Engineer: The target is the cyanophage baseplate Pam3 plug gp18 domain-containing protein: MNVFTITDHADQQFGTIINGSRVSLRLRYNPSNDRWSFDLSLDDKPVLQGRRVVTGIDLLAPFEFGIGVMFAAAVKPGSVPDRDALPEGNVRFYHATQEEVDAAISA

The starting binder is an antibody Fv: VH: QVQLVQSGAEVKKPGASVKVSCKAFGYTFTDDYIHWVRQAPGQGLEWVGWIDPEDGDTRYAQKFQGRVTMTRDTSISTAYMELSRLRSDDTAVYYCARTRIIFPTVFDSWGQGTMVTVSS VL: DIQMTQSPSSVSASVGDRVTIACQASQYIDIYVNWYQQRPGKAPQLLIYAASRLYSGVPSRFSGSGSGTDFTLTINSLQPEDFATYYCQQLGSSTLTFGGGTKLEIK

The predicted pose of the binder on its target:
């Protein structure tokens, strides 16, 4: 599993390569609800905008992009993905293959 | 398979302390949090706190702060909860439960419970 | 601590009925609610996580819904094994409080 490095900036962008595709994320904090959202681009084409970060679910599942699973997890029980939790690492944002997720759930 | 096995029932007088153990089987003890939850007879569930067995970090419900101490011994995969200055309203079944830290936060495995009776 | 107000405290129903149990949080907790079933003399068992996600091995007659402060557990077509006590739990804060429980009894 790969964990994204989240900086203490309310608007940040980073990228990676998954299955030969260039994957770009823009992570933005929304002060109105004290939560983060992300935009996703595949090979420089926007495919998802404004997906809210919540813990405990596969954030990509409804869309079937073929790049595995993206999810947030509370490192300490009860942590929520508010302004400070992601930069401080109390909530972590992951990319994993479906196989890695299945193994982690089965363990 | 994952299993949490707790120590046996205890009878205590008011003012005493009790220490309940929870031994983990079937997974790497230091990977997951152990929570303690109690249930007075005929009453609902009440969360007491958690311990991270890797580093011993703890969090307690406000109601128990100052009376509860959670510890662990990683060499025998065992978590402990100690409750001091017992009162009659501490009479309850005390459960340990595991949460996974990766995905999602759920109490997916519970111990069998330990009855603690506090009577004069 | 966040209070979880669960209603009703008990309900009588027959096999085949549909039952809805409600939980209200004293503060906004997004989707961070789990539901548990507890049979007499047994430890609780997880049914629903993240407000609406069915835990592995749980029958599809169980469903959850809600976000923010208002949550429901619905049991469609009750079976004899469903007569038990049900609890909601919030995981949206650093202390993980339970609802007061709903005892489901056979009519």
């Amino acid at each position: 599993m790969n964990v994204f490095t989240i900086t203490d900036h309310a608007d940040q962008q980073f990228g990676t390569i998954i299955n030969g595709s260039r994957v770009s994320l823009r992570l933005r904090y929304n002060p109105s609800n004290d939560r983060w959202s992300f935009d996703l681009s595949l090979d420089d084409k926007p495919v998802l905008q404004g997906r809210r970060v919540v813990t405990g679910i596969d954030l990509l599942a409804p869309f079937e992009f073929g790049i595995g699973v993206m999810f947030a997890a509370a490192v300490k029980p009860g942590s929520v993905p508010d302004r400070d939790a992601l930069p401080e690492g109390n909530v972590r944002f992951y990319h994993a293959t479906q196989e890695e997720v299945d193994a982690a759930i089965s363990a | 398979q994952v299993q949490l096995v707790q120590s046996g029932a205890e009878v205590k007088k008011p003012g005493a302390s009790v220490k309940v153990s929870c031994k983990a089987f079937g997974y790497t003890f230091t990977d997951d949090y152990i929570h303690w939850v109690r249930q007075a007879p005929g009453q609902g569930l009440e969360w007491v706190g958690w311990i991270d067995p890797e580093d011993g970090d703890t969090r307690y419900a406000q109601k128990f702060q100052g009376r509860v101490t959670m510890t662990r011994d990683t060499s025998i995969s065992t978590a402990y909860m100690e409750l001091s200055r017992l009162r009659s309203d501490d009479t309850a079944v005390y459960y340990c439960a595991r949460t996974r830290i990766i995905f999602p936060t759920v109490f997916d495995s519970w111990g069998q419970g330990t009855m603690v009776t506090v009577s004069s | 601590d966040i209070q979880m107000t669960q209603s009703p405290s008990s309900v009588s129903a027959s096999v085949g009925d549909r039952v809805t149990i409600a939980c209200q949080a004293s503060q906004y907790i997004d989707i961070y609610v789990n539901w548990y079933q507890q049979r007499p003399g047994k430890a609780p068992q997880l049914l629903i996580y993240a407000a609406s996600r069915l835990y592995s091995g749980v029958p599809s007659r169980f469903s959850g819904s809600g976000s923010g402060t208002d949550f429901t557990l619905t049991i469609n077509s009750l079976q004899p094994e469903d007569f038990a006590t049900y609890y909601c739990q919030q995981l949206g804060s650093s202390t993980l409080t339970f609802g007061g429980g709903t005892k489901l009894e056979i009519k």

How does it sit?

Analyst: Every structure here is a prediction, and effects on binding are computed from those structures rather than measured. Numbering runs sequentially along each chain.

Heavy Y33, H35, W50 and T105 and light L96 gather around P77 in a target loop, while heavy D57 forms a salt bridge with target K76. In CDR-H3, heavy I102 and F103 cover target F71, and heavy R100 hydrogen-bonds to the target's C-terminal backbone. Light I31, Y32 and R53 line the target loop from V54 to I57, and light D30 pairs with target R52.

Engineer: Light S93, in CDR-L3, grazes target P77 and G78. Is S93F a good idea or a bad one for binding?

Analyst: A bad idea; predicted binding drops sharply. No reliable pose emerges, so I can only infer that the ring is too large to fit beside that loop.

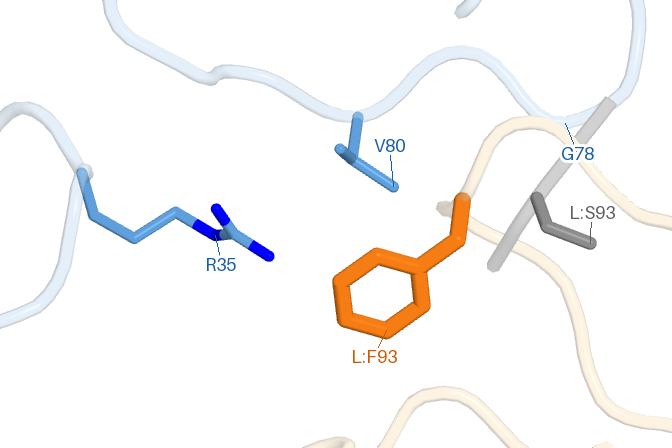
Light S93F laid onto the reference pose near target R35, G78 and V80, with the old side chain gray, the new one orange and target residues blue. Each close-up shows one of several predicted models, with close polar atoms joined by dashes; the discussion ignores those that don't recur across predictions.

Engineer: Heavy F103 rests against target G56, I57, F71 and I105. Does F103R show enhanced affinity over the reference, our best design so far?

Analyst: No, predicted affinity is diminished. Arginine keeps only the packing on target I105. A long, charged side chain probably suits this hydrophobic patch poorly.

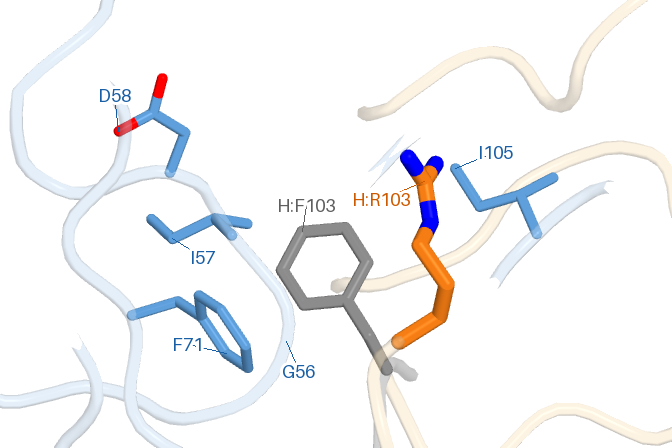
Heavy F103R with target G56, I57, D58, F71 and I105.

Engineer: Heavy W50 lies against target K76 and P77, and light I31 against target V54. Light L91 and S93 both skim target G78. Good or bad for binding: heavy W50L with light I31R, L91Q and S93T?

Analyst: Very bad, by the prediction, with no dependable pose. Losing the broad tryptophan surface may matter, but the changes can't be separated.

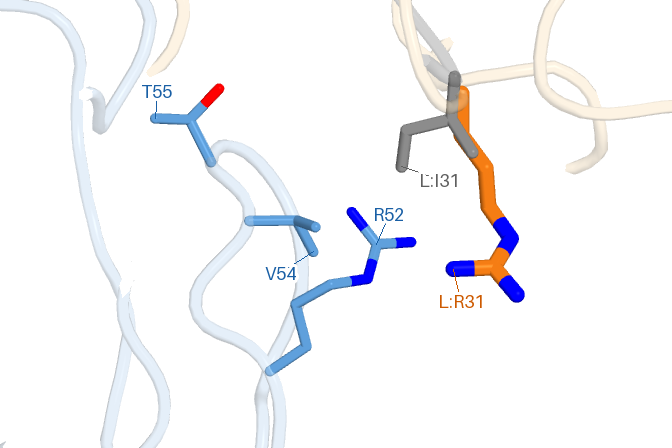
Light I31R laid onto the reference pose near target R52, V54 and T55.

Engineer: Heavy R100 hydrogen-bonds to the backbone of target A104 and A107. Is R100L expected to increase affinity?

Analyst: No; a large decrease is expected, and the binder's placement becomes uncertain. Leucine's side chain cannot donate hydrogen bonds, so an anchor at the end of the target's helix is probably lost.

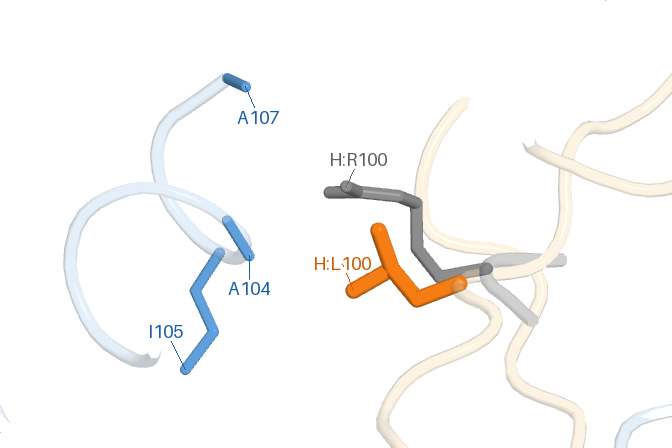
Heavy R100L with target A104, I105 and A107.

Engineer: Heavy I101 brushes target A73 to V75, heavy F103 covers the hydrophobic patch, heavy P104 sits on target G56, and light L96 meets target P77. Does combining heavy I101S, F103L and P104Y with light L96I help or hurt?

Analyst: It is predicted to hurt badly, leaving no trustworthy pose. Rewriting so much of CDR-H3 may alter its shape, though this design isolates no single cause.

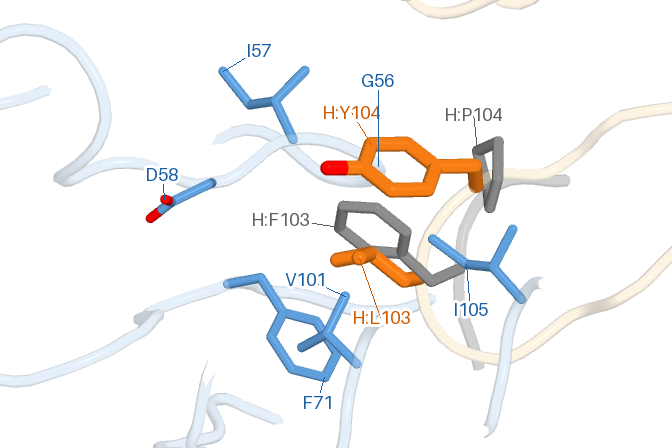
Heavy F103L and P104Y with target G56, I57, F71 and I105.

Engineer: Back to light S93, at the edge of target P77 and G78. Would S93R strengthen the grip?

Analyst: No, it greatly weakens the modelled grip, and no clear pose forms. Arginine and phenylalanine differ chemically but are both large, which suggests that space is tight here. The starting design is still the reference.

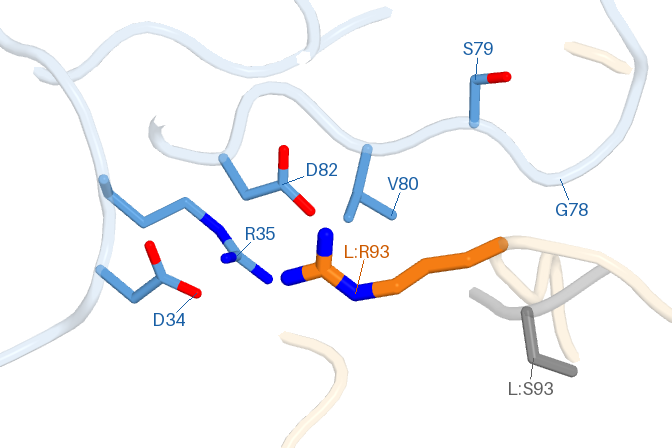
Light S93R laid onto the reference pose near target D34, R35, G78, S79, V80 and D82.

Engineer: Light A50, in CDR-L2, only just reaches target I57. Is A50L a good idea or a bad one?

Analyst: A good idea; predicted affinity rises, and this becomes the reference. Leucine makes glancing contact with target T55, G56 and I57. Light Y32 trades packing on target T55 for a hydrogen bond to it, while heavy R100 loses its bond to target A104. Leucine may fill spare room beside the loop, though such faint contacts don't fully explain the gain.

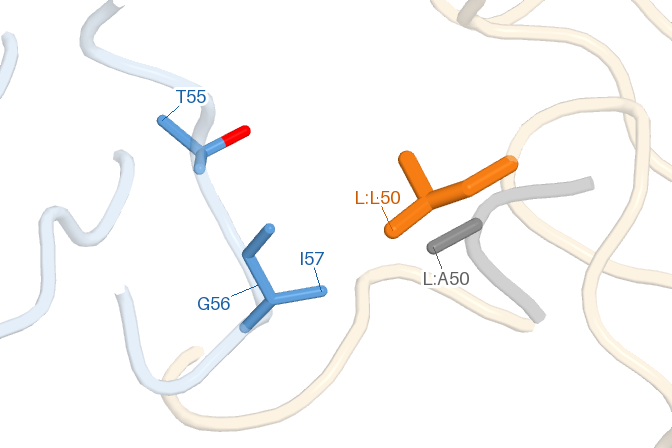
Light A50L with target T55, G56 and I57.

Engineer: Heavy D31 has no lasting contact, heavy W50 lies against target K76 and P77, heavy I101 skims target A73 and A74, and heavy F103 covers its patch, now including target V101. Does a design with heavy D31F, W50A, I101V and F103Y show enhanced affinity?

Analyst: No, computed affinity is greatly diminished, with no reliable pose to inspect. Stripping the tryptophan from the target loop is again a plausible cause, but the other changes could contribute.

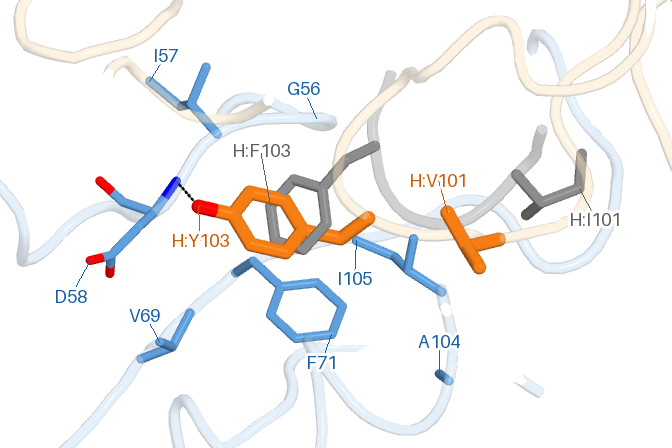
Heavy F103Y and I101V with target G56, I57, F71, A104 and I105.

Engineer: Take heavy F103 alone, on target G56, I57, F71, V101 and I105. Good or bad for binding: F103G?

Analyst: Good, the prediction says, so it joins light A50L in the reference. Glycine merely grazes target G56. However, heavy Y33 gains packing on target V75 and K76, and light L50 on target V54, while light Y32 loses its new hydrogen bond to target T55.

Removing bulk, or freeing the backbone, may let the surrounding loops settle closer. That would fit arginine's poorer showing, since it keeps the bulk and adds charge. A residue with many contacts can still be dispensable.

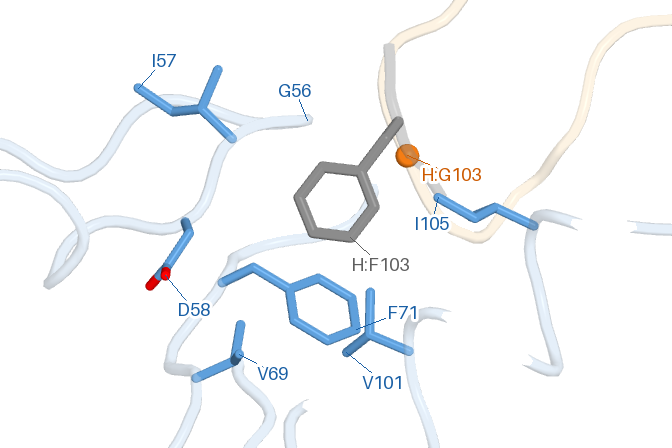
Heavy F103G with target G56, I57, F71, V101 and I105.

Engineer: Heavy Y33 covers target V75 to P77, heavy H35 meets target P77, heavy R100 now bonds to the backbone of target I105 and A107, and light R53 leans on target I57. Are heavy Y33I, H35V and R100I with light R53M expected to increase affinity?

Analyst: No; a large decrease is expected. Heavy I33 keeps only target P77, heavy V35 and I100 lose steady contact, and light M53 scarcely reaches target I57. Heavy D52 and D55 gain salt bridges to target K76, but these apparently cannot replace the lost packing and backbone bonds.

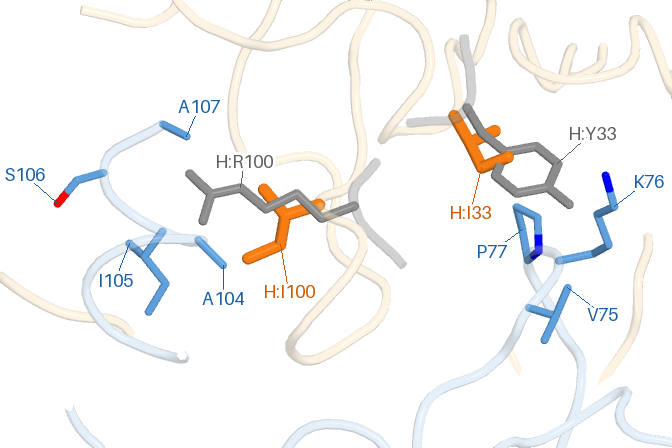
Heavy Y33I and R100I with target V75 to P77 and A104 to A107.

Engineer: Besides that packing, heavy Y33 in CDR-H1 hydrogen-bonds to the backbone of target V75. Does Y33F help or hurt?

Analyst: Neither; predicted binding is about the same, and the reference stays. Phenylalanine keeps target K76 and P77 but loses V75, while heavy D52 gains a salt bridge to target K76. The ring seems to matter more than its hydroxyl.

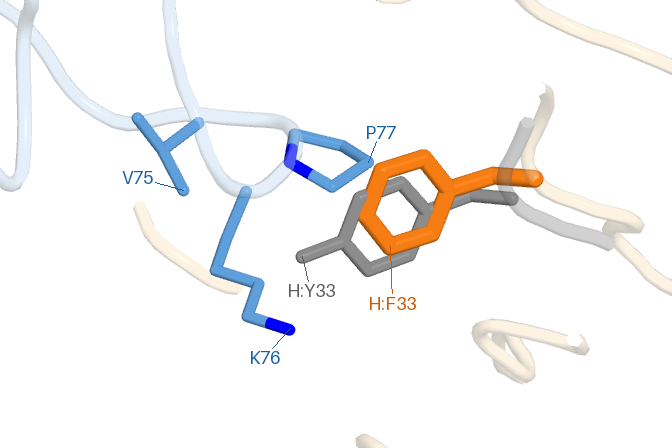
Heavy Y33F with target V75, K76 and P77.

Engineer: Heavy I102 nestles against target M1, F71, Y94 and A104, while heavy D31 and light Y55 have no stable contacts. Would heavy D31N, Y33F and I102P with light Y55H strengthen the grip?

Analyst: No, the modelled grip weakens. Heavy P102 retains only target F71, and heavy R100 loses its bond to target I105, although heavy D52 gains target K76 and heavy T105 gains target P77. Since heavy Y33F alone is neutral, proline's shorter reach and rigid backbone are suspects, but nothing isolates them.

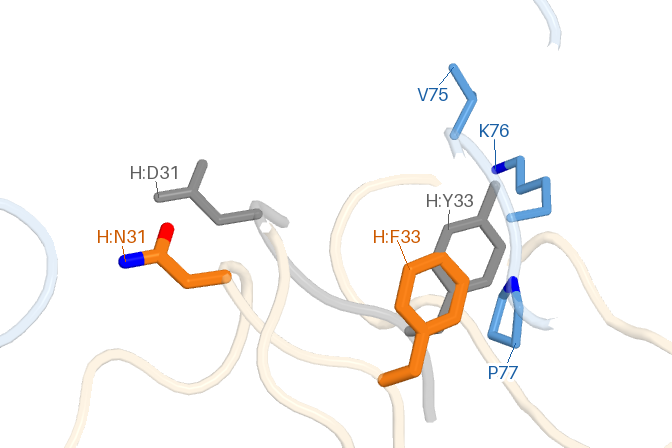
Heavy Y33F and D31N with target V75, K76 and P77.

Engineer: Heavy P104 sits against target G56. Is P104Y a good idea or a bad one?

Analyst: A bad idea; predicted binding falls steeply, and no convincing pose remains. Proline probably shapes CDR-H3 and fits close to the glycine, where tyrosine would need much more room.

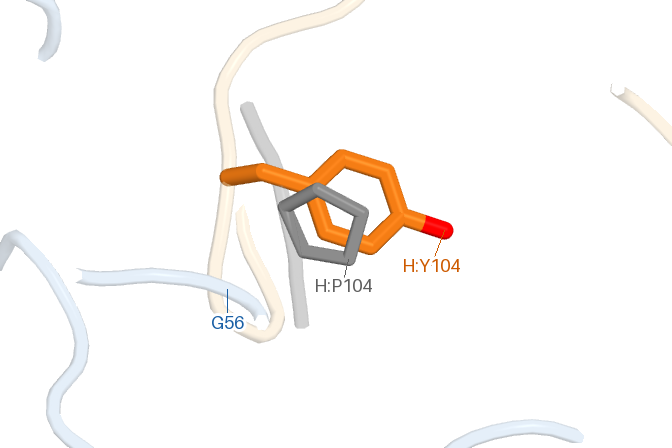
Heavy P104Y with target G56.

Engineer: Heavy D32, heavy D52 and light V33 make no steady contact, while heavy Y33 holds target V75 to P77. Does a design with heavy D32N, Y33F and D52F plus light V33L show enhanced affinity?

Analyst: Yes, predicted affinity is enhanced, and all these changes enter the reference. Heavy F33 packs along target V75 to P77 without the hydrogen bond, heavy N32 brushes target A107, and heavy T105 regains target P77. Heavy F52 and light L33 have no lasting target contact.

The contacts explain little here. Heavy Y33F alone is neutral, so removing negative charges or adjusting the binder's internal packing may help, but the credit belongs to the combination.

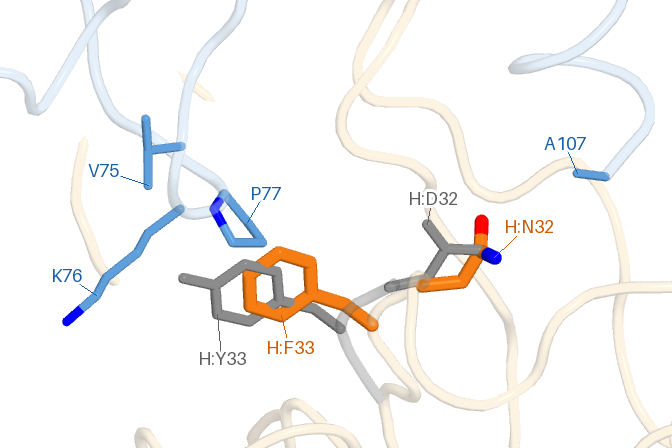
Heavy Y33F and D32N with target V75, K76, P77 and A107.

Engineer: Heavy Y27 skims target A107, heavy W50 and T105 press on target P77, and light S93 sits at that loop's edge. Good or bad for binding: heavy Y27Q, W50I and T105W with light S93H?

Analyst: Very bad, as computed, with no dependable pose, so the reference stands. Removing a large ring from one side of the target loop while adding bulk elsewhere around it may spoil the fit.

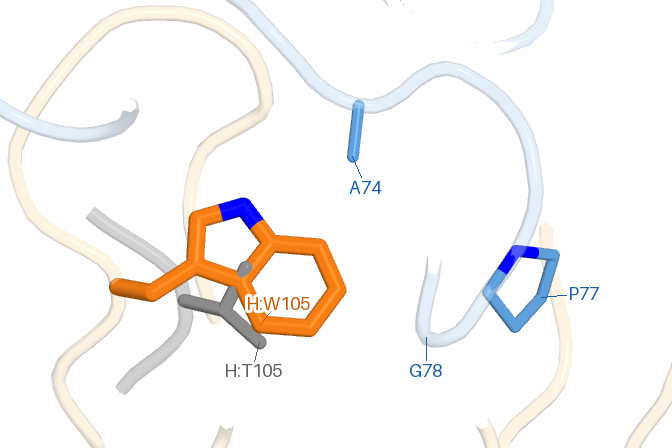
Heavy T105W with target A74, P77 and G78.

Engineer: Which design is best overall?

Analyst: The one carrying heavy D32N, Y33F, D52F and F103G with light V33L and A50L. It is predicted to bind far better than the start, with a confidently modelled interface: VH: QVQLVQSGAEVKKPGASVKVSCKAFGYTFTDNFIHWVRQAPGQGLEWVGWIFPEDGDTRYAQKFQGRVTMTRDTSISTAYMELSRLRSDDTAVYYCARTRIIGPTVFDSWGQGTMVTVSS VL: DIQMTQSPSSVSASVGDRVTIACQASQYIDIYLNWYQQRPGKAPQLLIYLASRLYSGVPSRFSGSGSGTDFTLTINSLQPEDFATYYCQQLGSSTLTFGGGTKLEIK

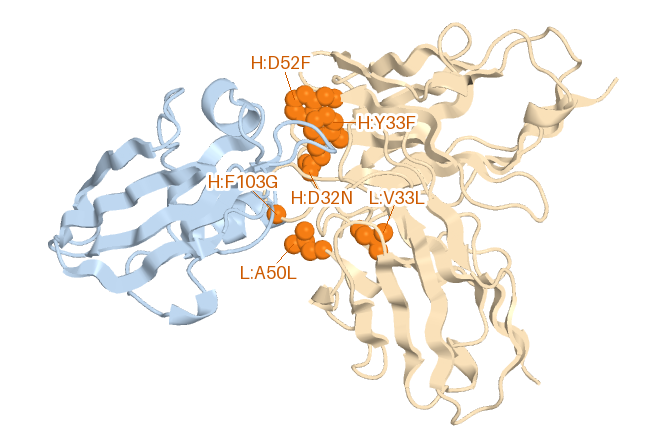
The whole final complex, with the target pale blue, the binder pale orange and side chains that differ from the start as orange spheres.

Engineer: So what does this target want from a binder?

Analyst: The predictions favor a snug enclosure of target P77, built from an aromatic ring at heavy 33 alongside heavy H35, W50 and T105 and light L96. Every design replacing heavy W50 fares far worse, though always with other changes. In CDR-H3, they favor arginine at heavy 100 for the target's C-terminal backbone, glycine at heavy 103, proline at heavy 104 against target G56, and probably a branched hydrophobic residue at heavy 102 for target F71.

They also favor leucine over alanine at light 50, joining light I31, Y32 and R53 along target V54 to I57. Salt bridges from heavy D57 to target K76 and from light D30 to target R35 and R52 complete the modelled interface, though no change tests them. The predictions argue against bulky residues at light 93 or heavy 104, arginine at heavy 103, and trading the hydrogen bonds of heavy R100 for a hydrophobic side chain.